Substitutions in a minibinder against HisH

The binder covers a surface made mostly of loops and strands, mixing aromatic, aliphatic and charged side chains, on the bacterial imidazole glycerol phosphate synthase subunit HisH. All structures and outcomes here come from model predictions, and none from experiments.

Target sequence: MQNLNADPIQADFPVGLIDYGMGNLQSVENALTALRYRVERVVFAPSHMDFLALVLPGVGAFGDCMKSLQDKGFLPFLKQWISTDMPFLGICLGYQILFEESSESDGDEGLGIFKGKVLRFPGGKEKVPHMGWNSVQIAKSSTYLEGISSGDYFYFVHSYYPDVLQKEIILLQTDYGGVSFSSAISRGNLLATQFHPEKSHKKGIQLLTNFLYRAKMARCSEKKAKQ

Starting binder, 91 residues: NKEEILRLVYKHLNELMDIFFDIFDEVFGGDGFDDEDFELFMEVNKEAQEEYQELEKEIFKEGNKELAKKYLDEYKKNFKDNVIKKIKEKQ

The binder meets HisH with two helices and the loop between them. Each design is made from, and compared with, the best binder so far, called the template. Substitutions are always in the binder, and their contact partners are always in the target.

The first design is Phe33Leu + Phe41Met. Phe33, in the loop, rests against target His201, and Phe41, in helix 2, against target Trp133. The pair is predicted to improve binding greatly and becomes the template. Both contacts survive, and Leu33 adds a backbone hydrogen bond to His201. More flexible hydrophobic side chains may fit these rings better, though neither substitution is tested alone.

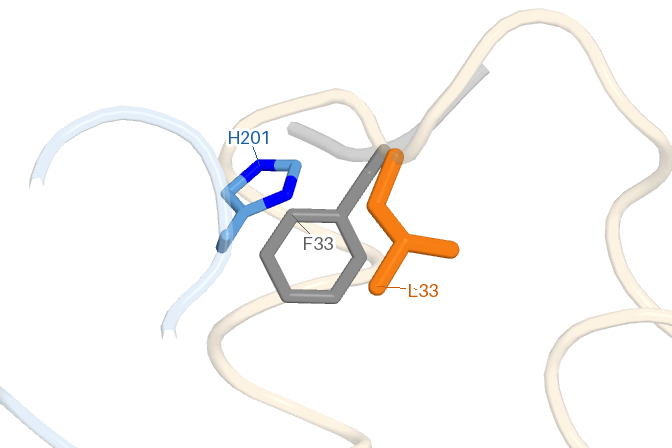
Phe33Leu beside target His201, with the old side chain gray, the new one orange and the target blue. Dashes in these pictures mark polar contacts in a single prediction; the description keeps to bonds found in a majority of the models.

Next comes Glu3Asn + Leu6His + Phe38Leu. In helix 1, Glu3 touches target Ser105 and Leu6 touches Glu104, while Phe38 in helix 2 contacts Trp133 and His201. This design is inferior by the score and is dropped. Asn3 and His6 only graze the target, Leu38 keeps just Trp133, and binder Tyr10 loses target Ala61 and Glu104. A looser helix 1 is a plausible cause.

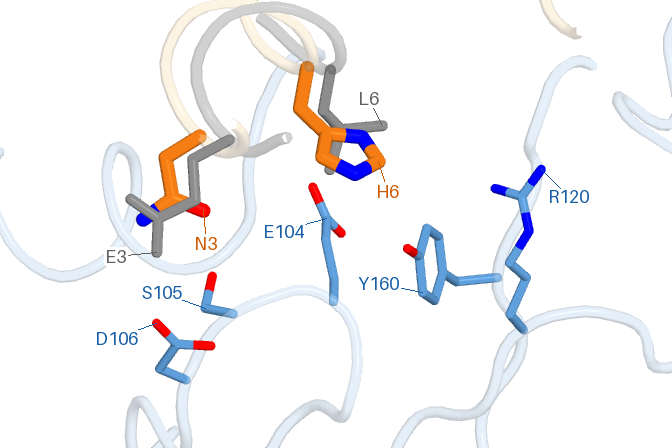
Leu6His and Glu3Asn with target Glu104, Ser105, Arg120 and Tyr160.

Met17Tyr + Asp18Ser alters helix 1 where Met17 lies against target Tyr155, Val157 and Lys199, and Asp18 forms a salt bridge with Lys199. It is predicted to impair binding severely, so the template stays. The binder cannot be placed reliably, leaving no contacts to interpret. Crowding by the tyrosine and loss of the charge pair are both possible.

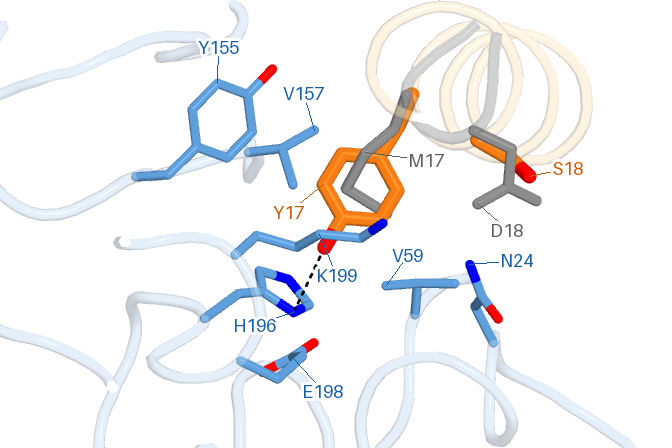
Met17Tyr and Asp18Ser with target Asn24, Tyr155, Val157 and Lys199.

In Leu6Glu + Met17Thr + Gln53Tyr, Leu6 and Met17 start with the contacts just described. Gln53, in helix 2, touches target Lys127 and Val128 and hydrogen bonds to Tyr176 and the Pro129 backbone. The result is superior by the score and is carried forward. The binder shifts: Glu6 brushes target Arg120, Thr17 retains Tyr155 and Lys199, and Tyr53 lies against Lys127 and Met131 while keeping the Pro129 bond. Its ring may suit those long side chains, but the gain belongs to the trio.

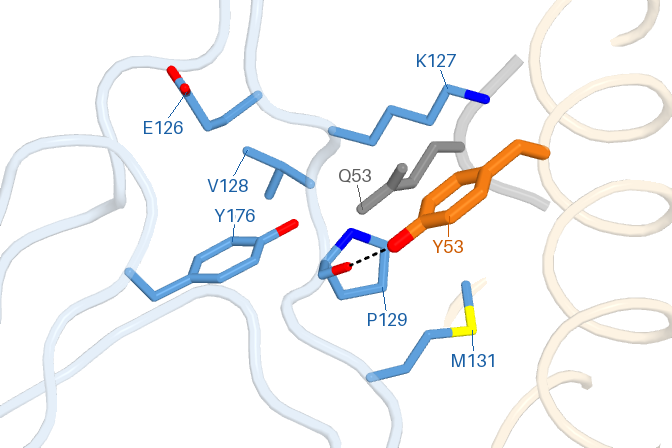
Gln53Tyr with target Lys127, Pro129, Met131 and Tyr176.

Now consider Tyr10Ile + Asn45Phe + Tyr53Gln. Tyr10, in helix 1, contacts target Gly60, Val157 and His158 and bonds to the Val157 backbone. Asn45, in helix 2, skims Gly132, Trp133 and Tyr155, and Tyr53 sits as above. By the score this is far inferior, and it is discarded. In a shifted pose, Ile10 touches target Pro129, Phe45 meets Met131, Gly132 and Tyr155, and Gln53 keeps only Lys127. The added packing may not repay the lost hydrogen bonds.

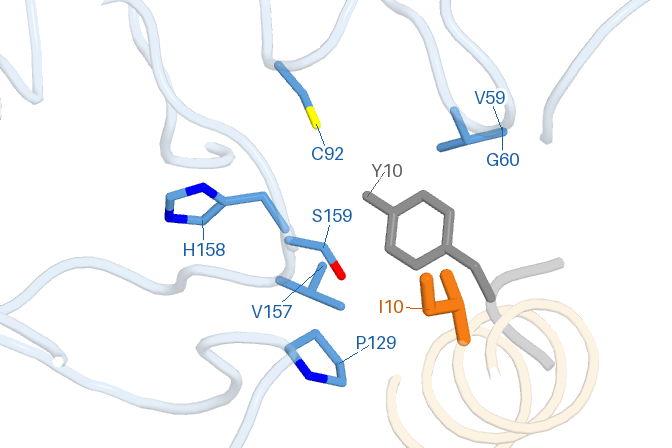
Tyr10Ile with target Gly60, Pro129, Val157 and His158.

Tyr10Ile + Tyr52Glu replaces the same Tyr10 along with a helix 2 tyrosine that lightly contacts target Met131. It is predicted to impair binding strongly and is not kept. The binder moves, Ile10 again meets Pro129, and Glu52 hardly reaches Lys127. Both isoleucine designs lose the salt bridge from binder Arg7 to target Asp64, which casts suspicion on Ile10 without isolating it.

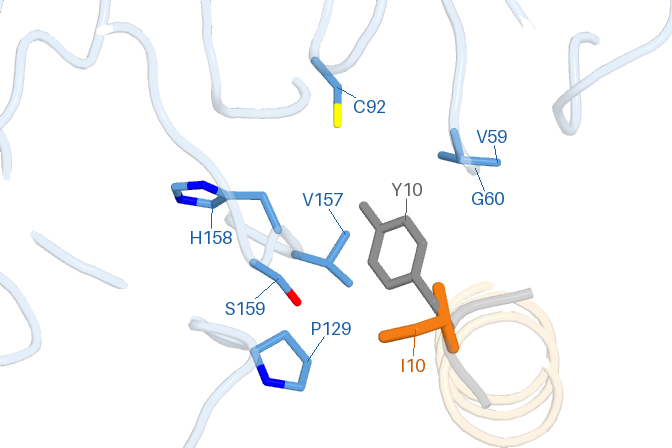
Tyr10Ile with target Val59, Pro129, Val157 and Ser159.

Tyr10Asp alone replaces the ring lying against target Gly60, Val157 and His158. This is predicted to improve binding and joins the template. Asp10 forms a salt bridge with target Arg120 and a hydrogen bond with Ser159. Polar bonding seems to matter more than bulk here: tyrosine offers a hydrogen bond, aspartate adds a complementary charge, and isoleucine offers neither.

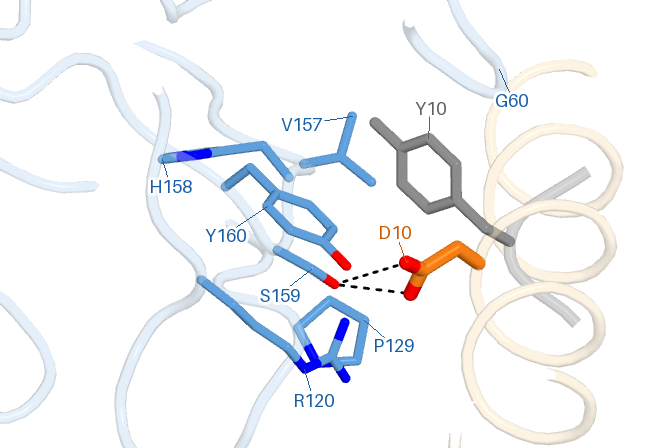
Tyr10Asp with target Arg120, Val157 and Ser159.

Asp18His + Phe21Tyr + Phe38Leu involves both helices. Asp18 touches target Asn24 and pairs with Lys199, Phe21 rests on Tyr155 and Lys199, and Phe38 on Trp133 and His201. The design is far inferior by the score and is set aside. No dependable pose emerges. As with Asp18Ser, the acid facing Lys199 is gone, although the new hydroxyl at position 21 could also be responsible.

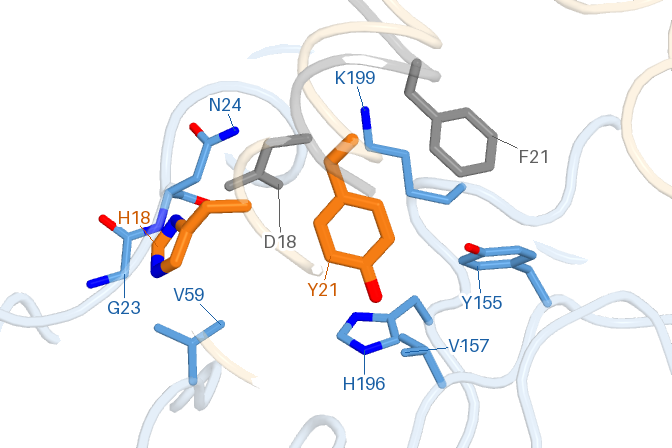
Phe21Tyr and Asp18His with target Asn24, Tyr155 and Lys199.

Asp18Glu + Phe38Leu + Tyr53Arg revisits two of those positions, plus the tyrosine on target Lys127 and Met131. It is predicted to impair binding, and the template stands. Glu18 keeps the salt bridge and bonds to Asn24, while Leu38 touches only His201. Arg53 preserves the tyrosine's contacts but brings positive charge close to Lys127, so repulsion is a likely contributor.

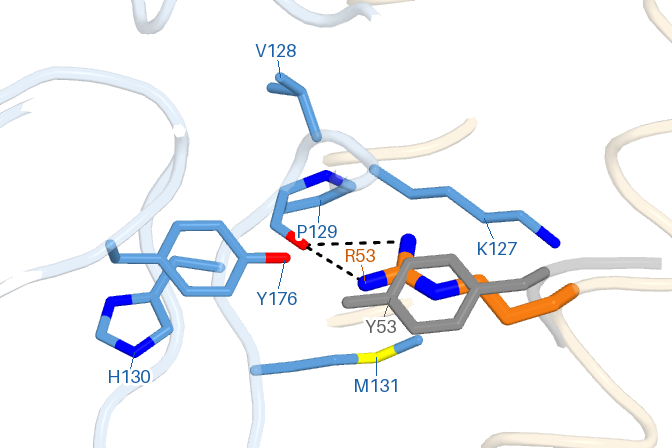
Tyr53Arg with target Lys127, Pro129 and Met131.

In Leu13Asp + Leu33Gln + Glu56Leu, the helix 1 residue Leu13 starts against target Pro129, Met131 and Val157. Leu33 by now only grazes His201, as Glu56 in helix 2 does Val128 and Pro129. The combination is far inferior by the score and is dropped. The pose shifts, and all three new residues make only marginal contact. Placing Asp13 on a nonpolar patch probably strips water from its charge with little in return.

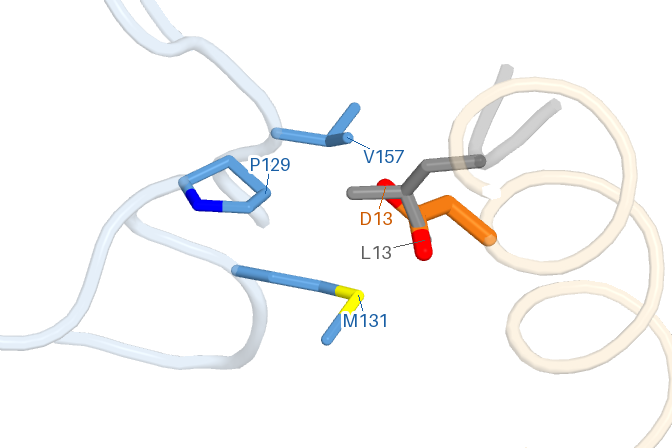
Leu13Asp with target Pro129, Met131 and Val157.

Arg7Met + Asp10Asn + Leu33Lys replaces the aspartate bonded to target Arg120 and Ser159, along with Arg7 and Leu33, which brush Glu104 and His201 respectively. It is predicted to impair binding and is not adopted. Lys33 rests against His201, but Met7 and Asn10 find no lasting partner. Since asparagine is about the size of aspartate, this suggests that charge matters at position 10.

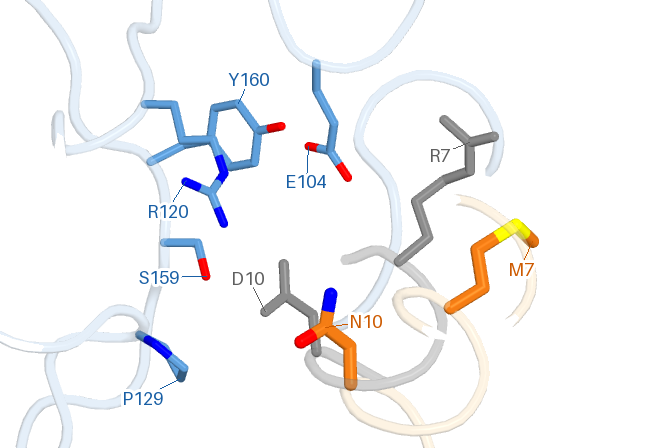
Asp10Asn and Arg7Met with target Glu104, Arg120 and Ser159.

Leu13Ala + Phe38Leu + Lys57Asp changes the leucine on the nonpolar patch, the ring on target Trp133 and His201, and a helix 2 lysine with no stable contact. Superior by the score, it becomes the template. Ala13 skims the patch, Leu38 keeps both partners, and Asp57 forms a salt bridge with target Lys127. Binder Thr17 also gains a hydrogen bond to target Tyr155. The new charge pair is an attractive explanation, and alanine may be tolerated because, unlike aspartate, it brings no charge to the patch.

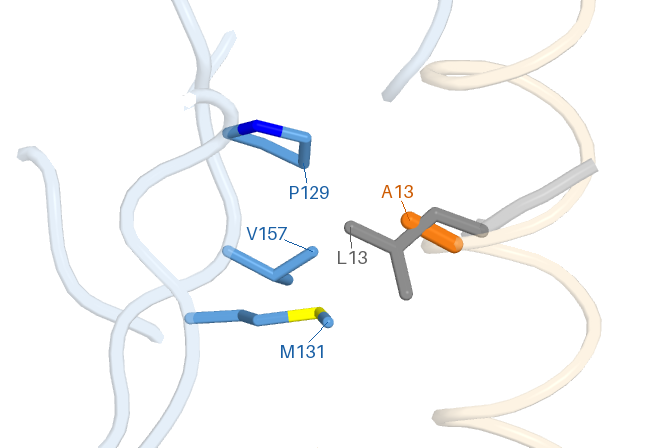
Leu13Ala with target Pro129, Met131 and Val157.

Leu38Phe + Met42Lys + Gln49Lys runs along helix 2. Leu38 touches target Trp133 and His201, Met42 touches Trp133, and Gln49 lies against Met131 and bonds to its backbone. Predicted binding is about the same, and the template is retained. All these contacts persist, perhaps because lysine's long chain can stand in for methionine or glutamine.

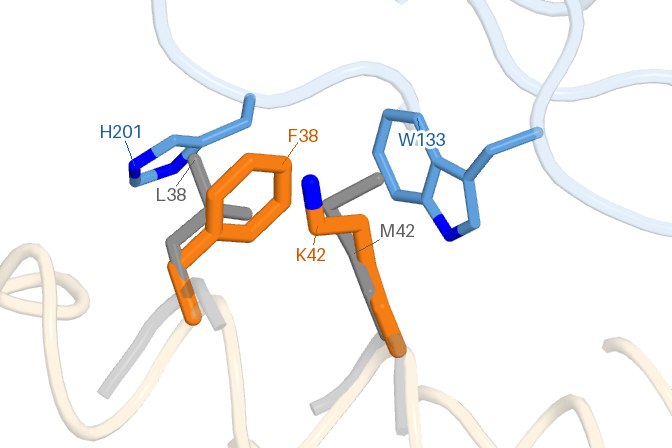
Leu38Phe and Met42Lys with target Trp133 and His201.

With Asn14Asp + Tyr53Phe, the old residues are a helix 1 asparagine on target Val59 and the tyrosine bonded to the Pro129 backbone. The design is roughly level by the score and does not replace the template. Asp14 still touches Val59, and Phe53 keeps Lys127 and Met131 without the hydrogen bond, suggesting that the ring matters more than its hydroxyl.

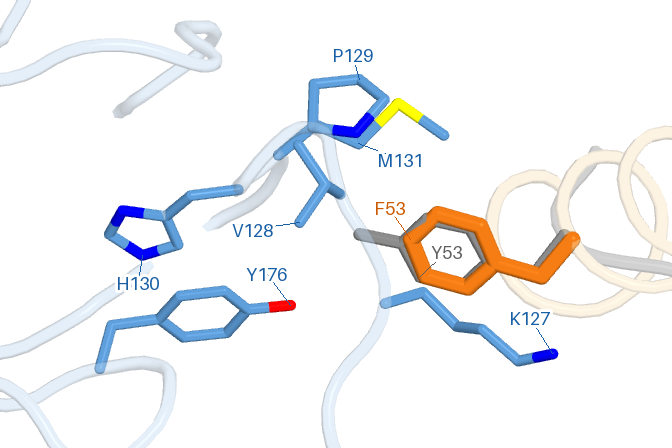
Tyr53Phe with target Lys127, Pro129 and Met131.

Leu38Asn puts an amide in place of the leucine touching target Trp133 and His201. Predicted binding hardly changes, so leucine stays. Asn38 contacts only His201, which implies that packing on Trp133 from this position is dispensable.

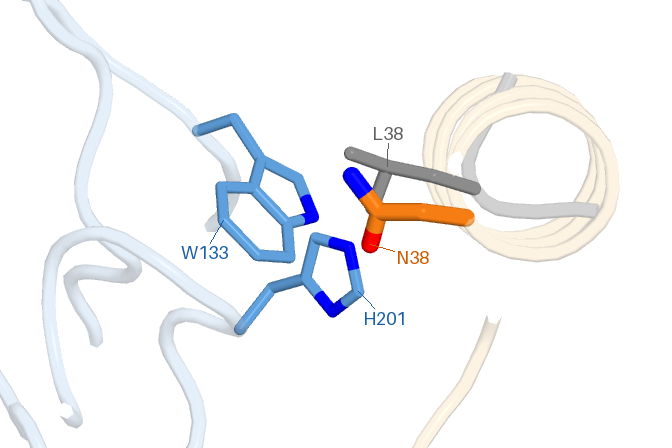
Leu38Asn with target Trp133 and His201.

The best design overall is far superior to the start by the score and has a confidently predicted interface. It carries Leu6Glu + Tyr10Asp + Leu13Ala + Met17Thr + Phe33Leu + Phe38Leu + Phe41Met + Gln53Tyr + Lys57Asp.

Final sequence: NKEEIERLVDKHANELTDIFFDIFDEVFGGDGLDDEDLELMMEVNKEAQEEYYELEDEIFKEGNKELAKKYLDEYKKNFKDNVIKKIKEKQ

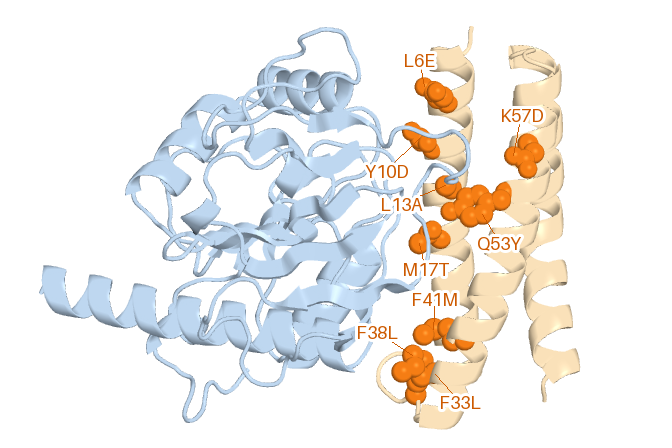
The final complex, with the target pale blue, the binder pale orange and side chains that differ from the start as orange spheres.

The predictions favor a binder that answers this surface's positive charges with acids: Glu6 and Asp10 for target Arg120, Asp18 for Lys199, and Asp57 for Lys127. Asp10, which also bonds to Ser159, has the clearest support because it is tested alone.

They also favor uncharged packing between those charge pairs. Binder Thr17 and Phe21 cover target Tyr155, with hydrogen bonds from Thr17 and Asn45. Binder Phe21, Met41 and Met42 contact target Trp133, Leu33 holds His201, and Gln49, Tyr52 and an aromatic ring at position 53 gather on target Met131. Binder position 13 accepts a small nonpolar residue, and position 38 tolerates leucine, phenylalanine or asparagine.

The binder changes to avoid, all inferred from combined substitutions, are isoleucine or asparagine at 10, an acid at 13, tyrosine at 17 or 21, loss of the acid at 18, and a positive charge at 53 beside target Lys127.